Changes to a minibinder against a YdhG-like domain-containing protein

The binder covers a patch of a YdhG-like domain-containing protein where strands carrying tryptophan and histidine lie beside a helix that exposes leucine and tyrosine. Loops with several lysines border the patch. Nothing here has been assayed: structures and effects on binding are all model predictions.

Target sequence: MLRDFPVLFETLKTLMLNAAPNMAVETASDGCLTVKTRWIEARTGEPAWFGWIAIKKSYVAYHLLPLYSLPELNALVPASLEKKRQGKTCFAFKKADEALLEDLRALTLDLAEKEADLRAAIGQVSPILRS

Starting binder, 94 residues: MEKISLEEFKNFVLDNFSGRIAAYFPLGSKESYEIEIYINDIAEMIYKGDKKVDKFLDFIKDYFEDNPKGIKLEKALKEYVDKNKDKYPKYFKN

Predicted starting complex, target first:
């Protein structure tokens, strides 16, 4: 079992869903999870993206959108996760590592708890109220 | 000539690609966000002189390997970076 990305994906999926119970699942399929806010982003007229997970050929990609939307939150990313980071929002994993997954859980929880700050930074409100 | 801020440069670079992003991906789609975020990262790397920008372009190429429109945008981003990364620093506020 050289690469067990489906198992790693399920571990990461469970981790994200448990750490962000205030968010809504949009898509949950084999190798893809998308998680959004329960409120509407004014720019797009759609729920804002919180995170997503996708199996790629050489890794499982784990994305956290608040790291883009609230740049100051990048200070929360521990050095352990920085080694897996690609740009601001993506963490690429090839295998499960318990200490690294615990750091990821804590980061995801901290970002999910910043929902009000995220909403304020991205904007707001249904398209009915503004464009 | 006025110097530009990091945020102004990010917007300038994004504006260069906004039409292509809109042509390729629906507004609000995952891909639209991914490309916007990666352009933001590239602009910041250029502004700050981060030498890892070429490695990051390789990551984007690999990430979009199975998405023909994503590959086309990564190619355009790489061409942009290759042509421009050394000519902008004289306009930055650092």
């Amino acid at each position: 079992m050289l690469r067990d990305f489906p198992v790693l994906f399920e571990t990461l999926k469970t981790l994200m869903l448990n750490a962000a119970p205030n968010m809504a699942v949009e898509t949950a399929s084999d190798g893809c999870l998308t998680v959004k806010t329960r409120w509407i982003e004014a720019r797009t007229g759609e729920p804002a993206w919180f995170g997503w997970i996708a199996i790629k050929k050489s890794y499982v990609a784990y994305h956290l959108l608040p790291l883009y939307s609230l740049p100051e939150l990048n200070a929360l990313v521990p050095a352990s996760l920085e080694k897996k980071r690609q740009g601001k929002t993506c963490f690429a994993f090839k295998k499960a590592d318990e200490a690294l997954l615990e750091d990821l859980r804590a980061l995801t929880l901290d970002l999910a708890e910043k929902e009000a700050d995220l909403r304020a930074a991205i904007g707001q409100v249904s398209p009915i109220l503004r464009s | 000539m006025e110097k530009i801020s990091l945020e102004e440069f990010k917007n300038f670079v994004l504006d260069n690609f906004s039409g292509r992003i809109a042509a390729y991906f629906p507004l609000g789609s995952k891909e639209s966000y991914e490309i916007e975020i990666y352009i933001n990262d590239i602009a910041e790397m250029i502004y700050k002189g981060d030498k890892k920008v070429d490695k990051f372009l390789d990551f984007i190429k690999d990430y979009f390997e199975d998405n023909p429109k994503g590959i086309k945008l990564e190619k355009a981003l790489k061409e942009y970076v290759d042509k421009n990364k050394d000519k902008y620093p004289k306009y930055f506020k650092n």

The binder's second helix runs from target W49 and W52 past Y68 to K88, while its third lies against target K56, Y59 and Q86. Each round alters the template, meaning the best design so far, and is compared with it. All changes are in the binder.

1. K30→E reverses the charge of a helix 2 lysine resting on target W49 and W52. Y63→F removes the hydroxyl from a helix 3 tyrosine that hydrogen-bonds to target W52 and lies against target K56 and H63. The calculation strongly disfavors the pair. No reliable bound structure emerges, so the damage cannot be traced to particular contacts or to either change.

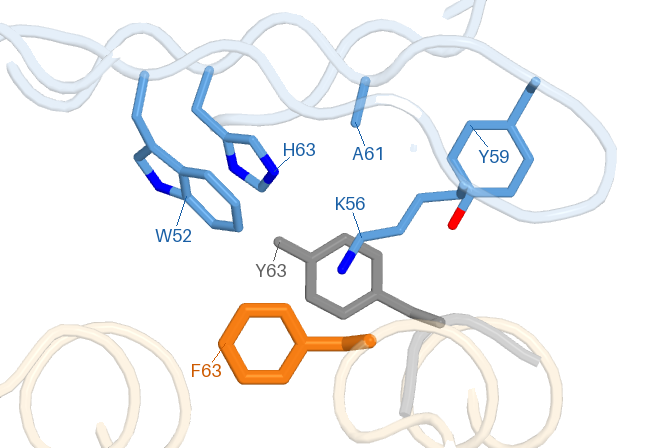
Binder Y63→F is shown with the old side chain gray, the new one orange, and target residues including W52, K56 and H63 blue. Each close-up shows one of several predicted models, with close polar atoms joined by dashes; the discussion ignores those that don't recur across predictions.

2. I37→V shortens a helix 2 side chain touching target L65, Y68 and T89, and F56→M replaces a helix 3 ring lying on target Q86 and G87. Predicted affinity increases, and both changes enter the template. The valine keeps Y68 and T89, and the methionine keeps both loop contacts. Smaller or more flexible groups may settle more easily here, but the contacts do not explain the gain: binder Y38 even loses a hydrogen bond to target H63, and binder D41 a salt bridge to target K88.

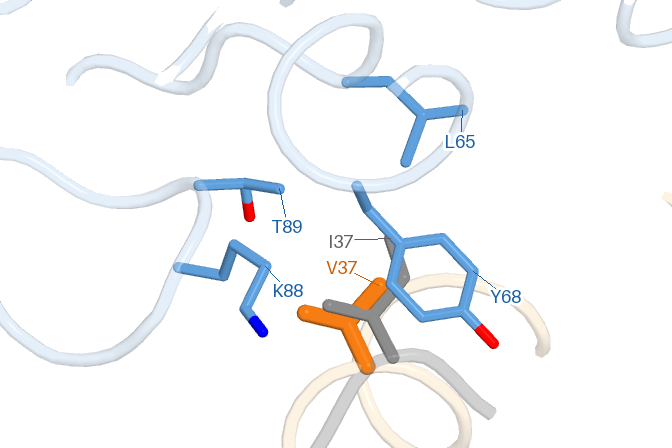
Binder I37→V is shown beside target L65, Y68 and T89.

3. K10→Q neutralizes a helix 1 lysine near target K88, while E36→D shortens a helix 2 glutamate that leans on target Y68 and hydrogen-bonds to it. Predicted affinity is lower. The glutamine finds no lasting partner, the aspartate only grazes Y68, and binder Y33 stops packing against target R43. The shorter acid probably lacks the reach to hold the tyrosine.

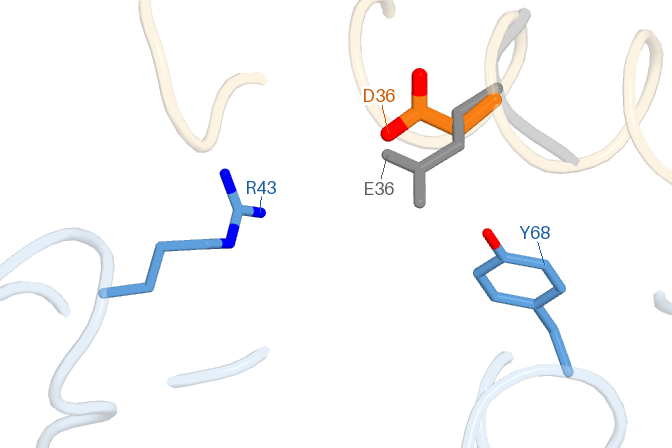
Binder E36→D appears with target R43 and Y68.

4. S29→G strips the side chain from a loop residue that brushes target W49. E34→K replaces a helix 2 glutamate hydrogen-bonded to target W52. Together they are computed to be highly unfavorable. The lysine lies on both tryptophans but cannot accept a hydrogen bond from an indole NH. Binder G28 also loses its backbone bond to W49, and binder K30 leaves target T34 and W52. A missing acceptor and a looser loop could both contribute.

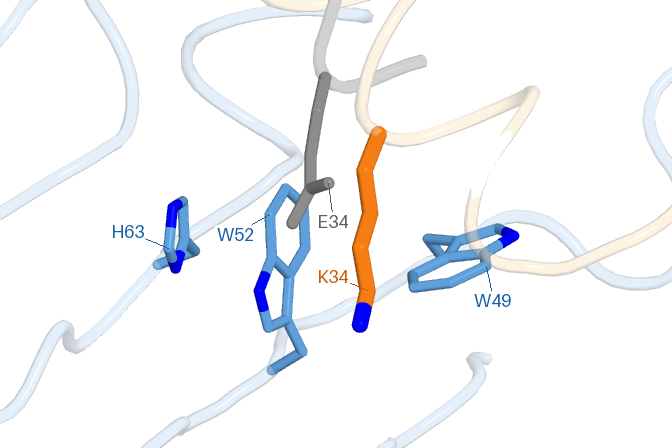
Binder E34→K is drawn with target W49, W52 and H63.

5. F59→Y and Y63→H alter two helix 3 rings, the first contacting target Y59, Q86 and C90, the second target K56, Y59 and H63. Predicted affinity decreases. The new tyrosine loses C90, and the histidine retains only a backbone hydrogen bond to K56. Thinner packing at both positions is the likely cost.

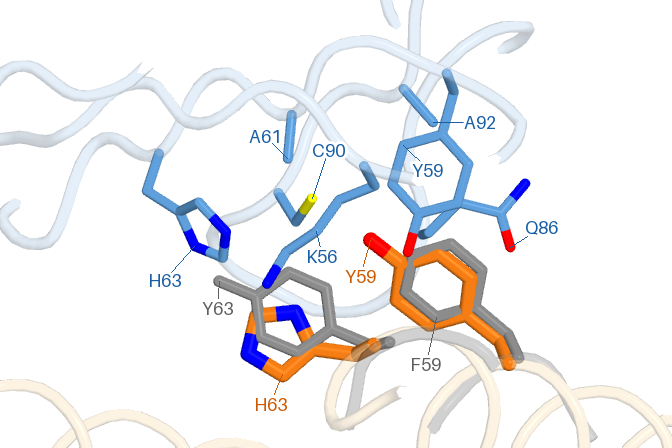
Binder Y63→H and F59→Y are shown among target K56, Y59, H63, Q86 and C90.

6. K10→E reverses the helix 1 charge near target K88, and Y63→E puts an acid in place of the ring against target K56, Y59 and H63. The calculation favors this pair, which is carried forward. Binder E63 keeps the backbone bond to K56 and hydrogen-bonds to target Y59 and H63. Binder E10 hardly reaches target K88, but that lysine gains a hydrogen bond with binder N40 and recovers its salt bridge with binder D41. Relief of charge repulsion and the new polar bonds plausibly both help, though their shares cannot be separated.

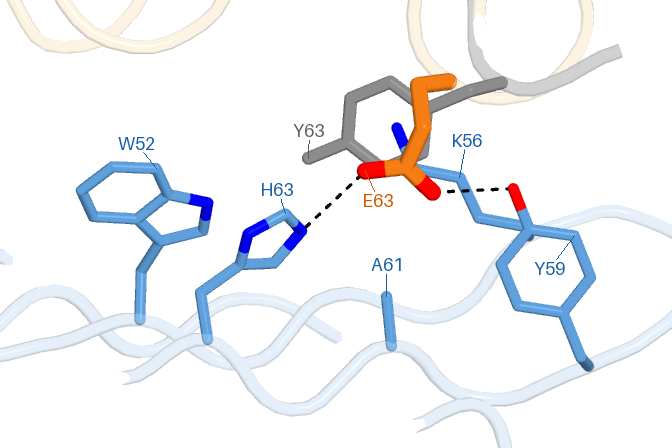
Binder Y63→E appears beside target W52, K56, Y59 and H63.

7. N40→S shortens a helix 2 residue that touches target Y68 and bonds to target K88; P89→S lies in helix 4, with no stable target contact. Predicted affinity is essentially unchanged, and the template stays. Binder S40 keeps both partners, suggesting that a smaller polar group suffices. A new salt bridge from binder E10 to target K88 brings no evident net benefit.

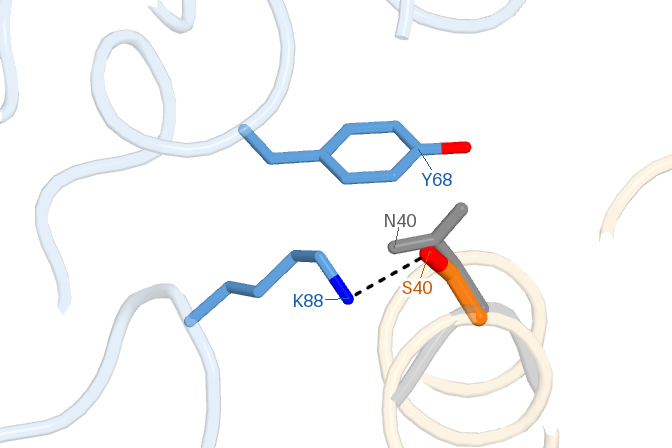
Binder N40→S is drawn with target Y68 and K88.

8. S29→E adds a charge to the loop that skims target W49, and Y91→L changes a helix 4 residue outside the interface. The result is computed to be unfavorable. The glutamate rests on W49 and forms a salt bridge with target K36, but also approaches target E46, whose repulsion may outweigh that gain. Binder Y33 loses its hydrogen bond to target R43, and the leucine stays clear of the target.

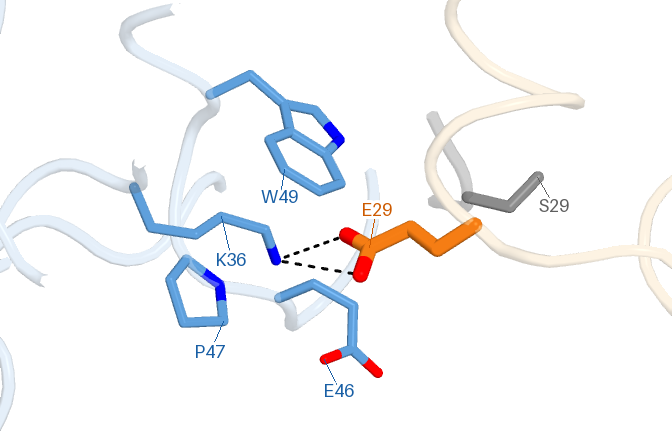
Binder S29→E is shown with target K36, E46 and W49.

9. S29→E, beside target W49, now comes with N40→S, at the contact with target Y68 and K88. Predicted affinity is lower. The glutamate again sits near both target K36 and E46, and the serine keeps its partners. Binder G28 loses its bond to W49, and binder Y33 its bonds to target E41 and R43. Since N40→S is tolerated in round 7, suspicion falls on the glutamate.

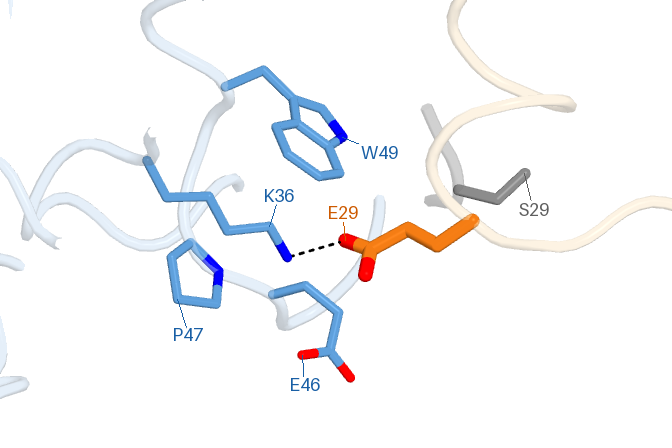
Binder S29→E appears among target K36, E46, P47 and W49.

10. D41→N neutralizes the helix 2 aspartate that touches target G87 and holds target K88 by both backbone and side chain. F59→W enlarges the ring against target Y59, Q86 and C90. Predicted affinity decreases sharply. The asparagine merely touches K88, and the tryptophan lies on Q86 and G87, having left Y59 and C90. Binder E34 also loses its bond to target W52. Lost polar anchoring and an oversized ring are both plausible causes.

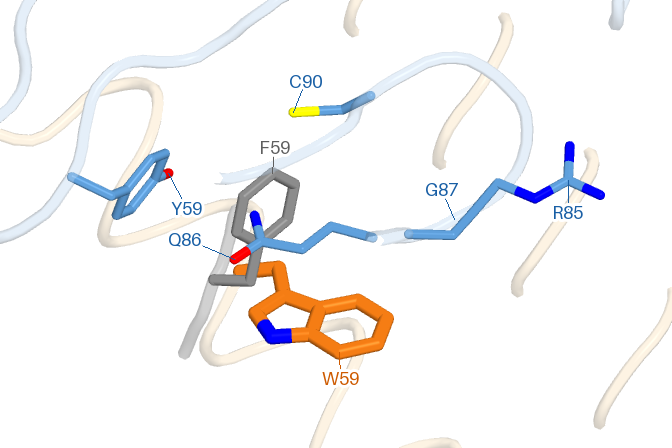
Binder F59→W is drawn with target Y59, Q86, G87 and C90.

11. L27→R and E65→M change two loop residues in glancing contact, the first with target R43 and T44, the second with target K56 and K57. The calculation is about neutral, and neither is kept. The arginine bonds to the backbone of R43 and the methionine lies along both lysines, while binder Y33 loses its bond to R43. These peripheral gains may be too exposed to add much.

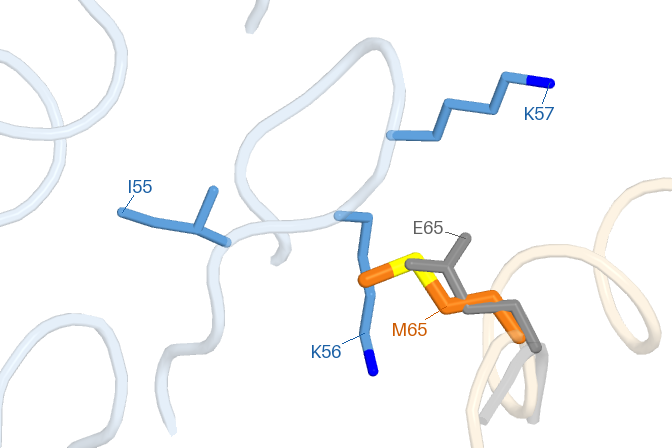
Binder E65→M is shown beside target I55, K56 and K57.

12. S29→L makes the loop position near target W49 hydrophobic, and F59→L removes the aromatic ring that meets target Y59, Q86 and C90. This combination is strongly disfavored by the calculation. The binder cannot be placed with confidence, so there are no new contacts to interpret. Loss of the ring's packing would fit rounds 5 and 10, but either leucine could be responsible.

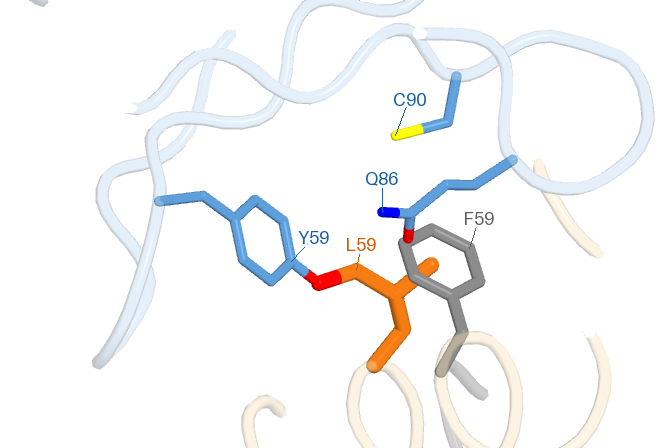
Binder F59→L appears with target Y59, Q86 and C90.

13. Y38→L replaces a helix 2 tyrosine that now only grazes target H63, and M56→L a helix 3 methionine resting on target G87. Predicted affinity holds roughly level, leaving the template as it is. Binder L38 has no persistent contact, and binder L56 just skims target Q86 and G87, so neither position seems to bear much load. Binder E34 trades its hydrogen bond to target W52 for packing against target H63, suggesting that this bond alone is dispensable.

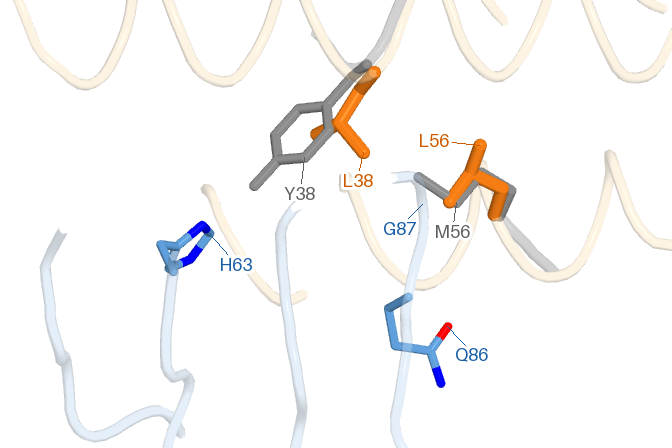
Binder M56→L and Y38→L are drawn with target H63, Q86 and G87.

14. L27→F and S29→R enlarge two residues in the loop before helix 2, where the leucine lightly touches target R43 and T44 and the serine target W49. Predicted affinity is much lower. The phenylalanine settles against R43 and T44, but the arginine still only brushes W49. The binder shifts on the target, and its D41 stops packing against target K88. Bulk in this loop may lever the helix out of position.

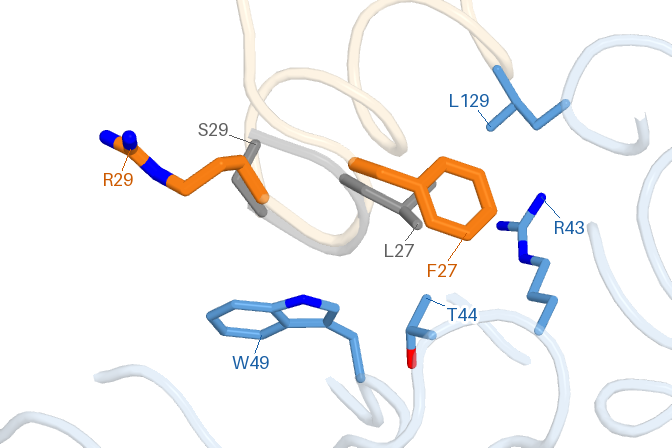
Binder L27→F and S29→R are shown with target R43, T44 and W49.

15. N11→T alters a helix 1 residue with no regular target partner, and K30→Y replaces the lysine spanning target T34, W49 and W52. The calculation disfavors the pair. The threonine remains out of contact, the tyrosine reaches only W49, and binder E34 loses its bond to W52. A flexible, positively charged chain probably suits the two indole rings better than a rigid phenol does.

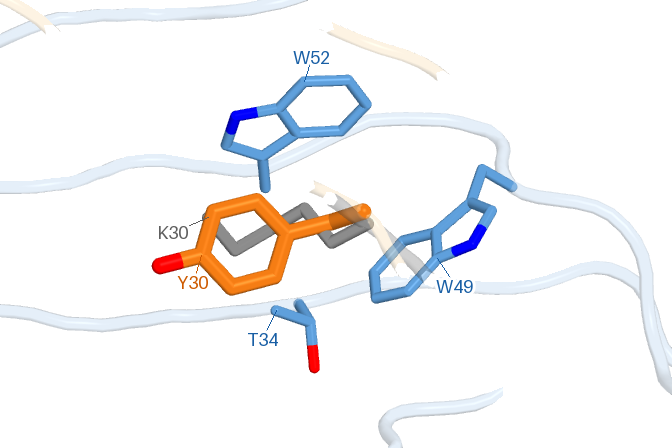
Binder K30→Y appears beside target T34, W49 and W52.

16. E34→A truncates the glutamate bonded to and packed against target W52, while F59→I puts a branched chain in place of the ring on target Y59, Q86 and C90. The changes are computed to be very unfavorable. The alanine loses touch with the target, and the isoleucine keeps only Q86. Binder M56 comes off target G87, and binder D62 and E63 no longer pack against target Y59, suggesting that helix 3 loses support along its length.

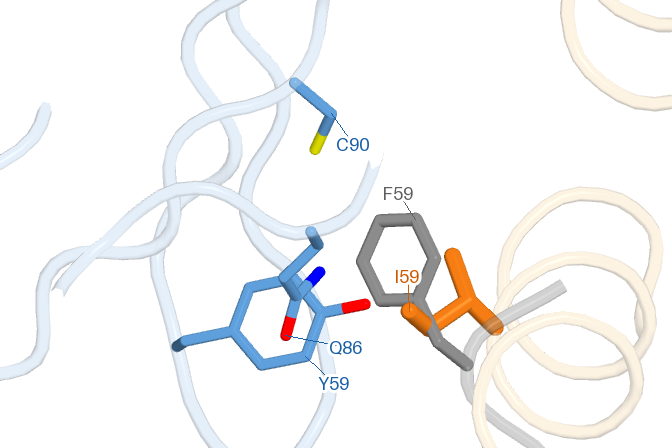
Binder F59→I is drawn with target Y59, Q86 and C90.

The best design is the template from round 6, carrying K10→E, I37→V, F56→M and Y63→E. Its predicted affinity is far higher than that of the starting binder, and its interface is modelled with confidence.

Final sequence: MEKISLEEFENFVLDNFSGRIAAYFPLGSKESYEIEVYINDIAEMIYKGDKKVDKMLDFIKDEFEDNPKGIKLEKALKEYVDKNKDKYPKYFKN

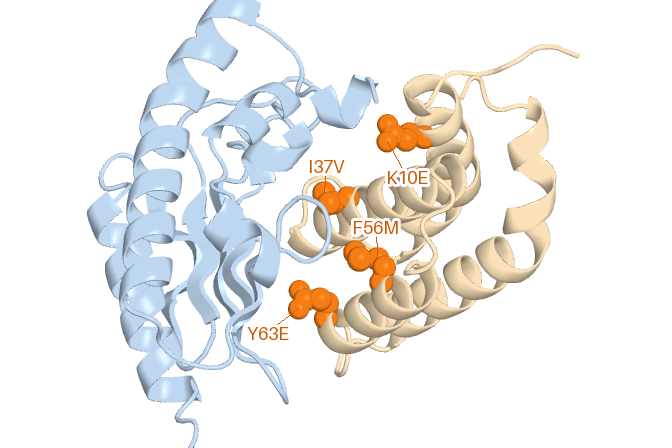
The whole final complex is shown with the target pale blue, the binder pale orange, and side chains that differ from the start as orange spheres.

The predictions favor an interface carried by binder helices 2 and 3, although paired changes leave individual preferences as inferences. Helix 2 does best with a lysine at 30 and a glutamate at 34 against the target's tryptophans, and with a long acid at 36 and a small hydrophobic group at 37 against target Y68. Binder Y33, never varied, adds packing and hydrogen bonds to target E41 and R43. Around target K88, the favored arrangement is acidic or polar: binder D41 and E44, asparagine or serine at 40, and glutamate nearby at 10.

On helix 3, the predictions favor phenylalanine at 59, spanning target Y59, Q86 and C90, and glutamate at 63, bonding to target Y59 and H63. Binder positions 38, 56 and 65 allow some latitude. The calculations argue against replacing binder F59, K30 or E34, shortening its E36, neutralizing its D41, or exchanging its small loop residue S29 for glycine or anything bulky or charged.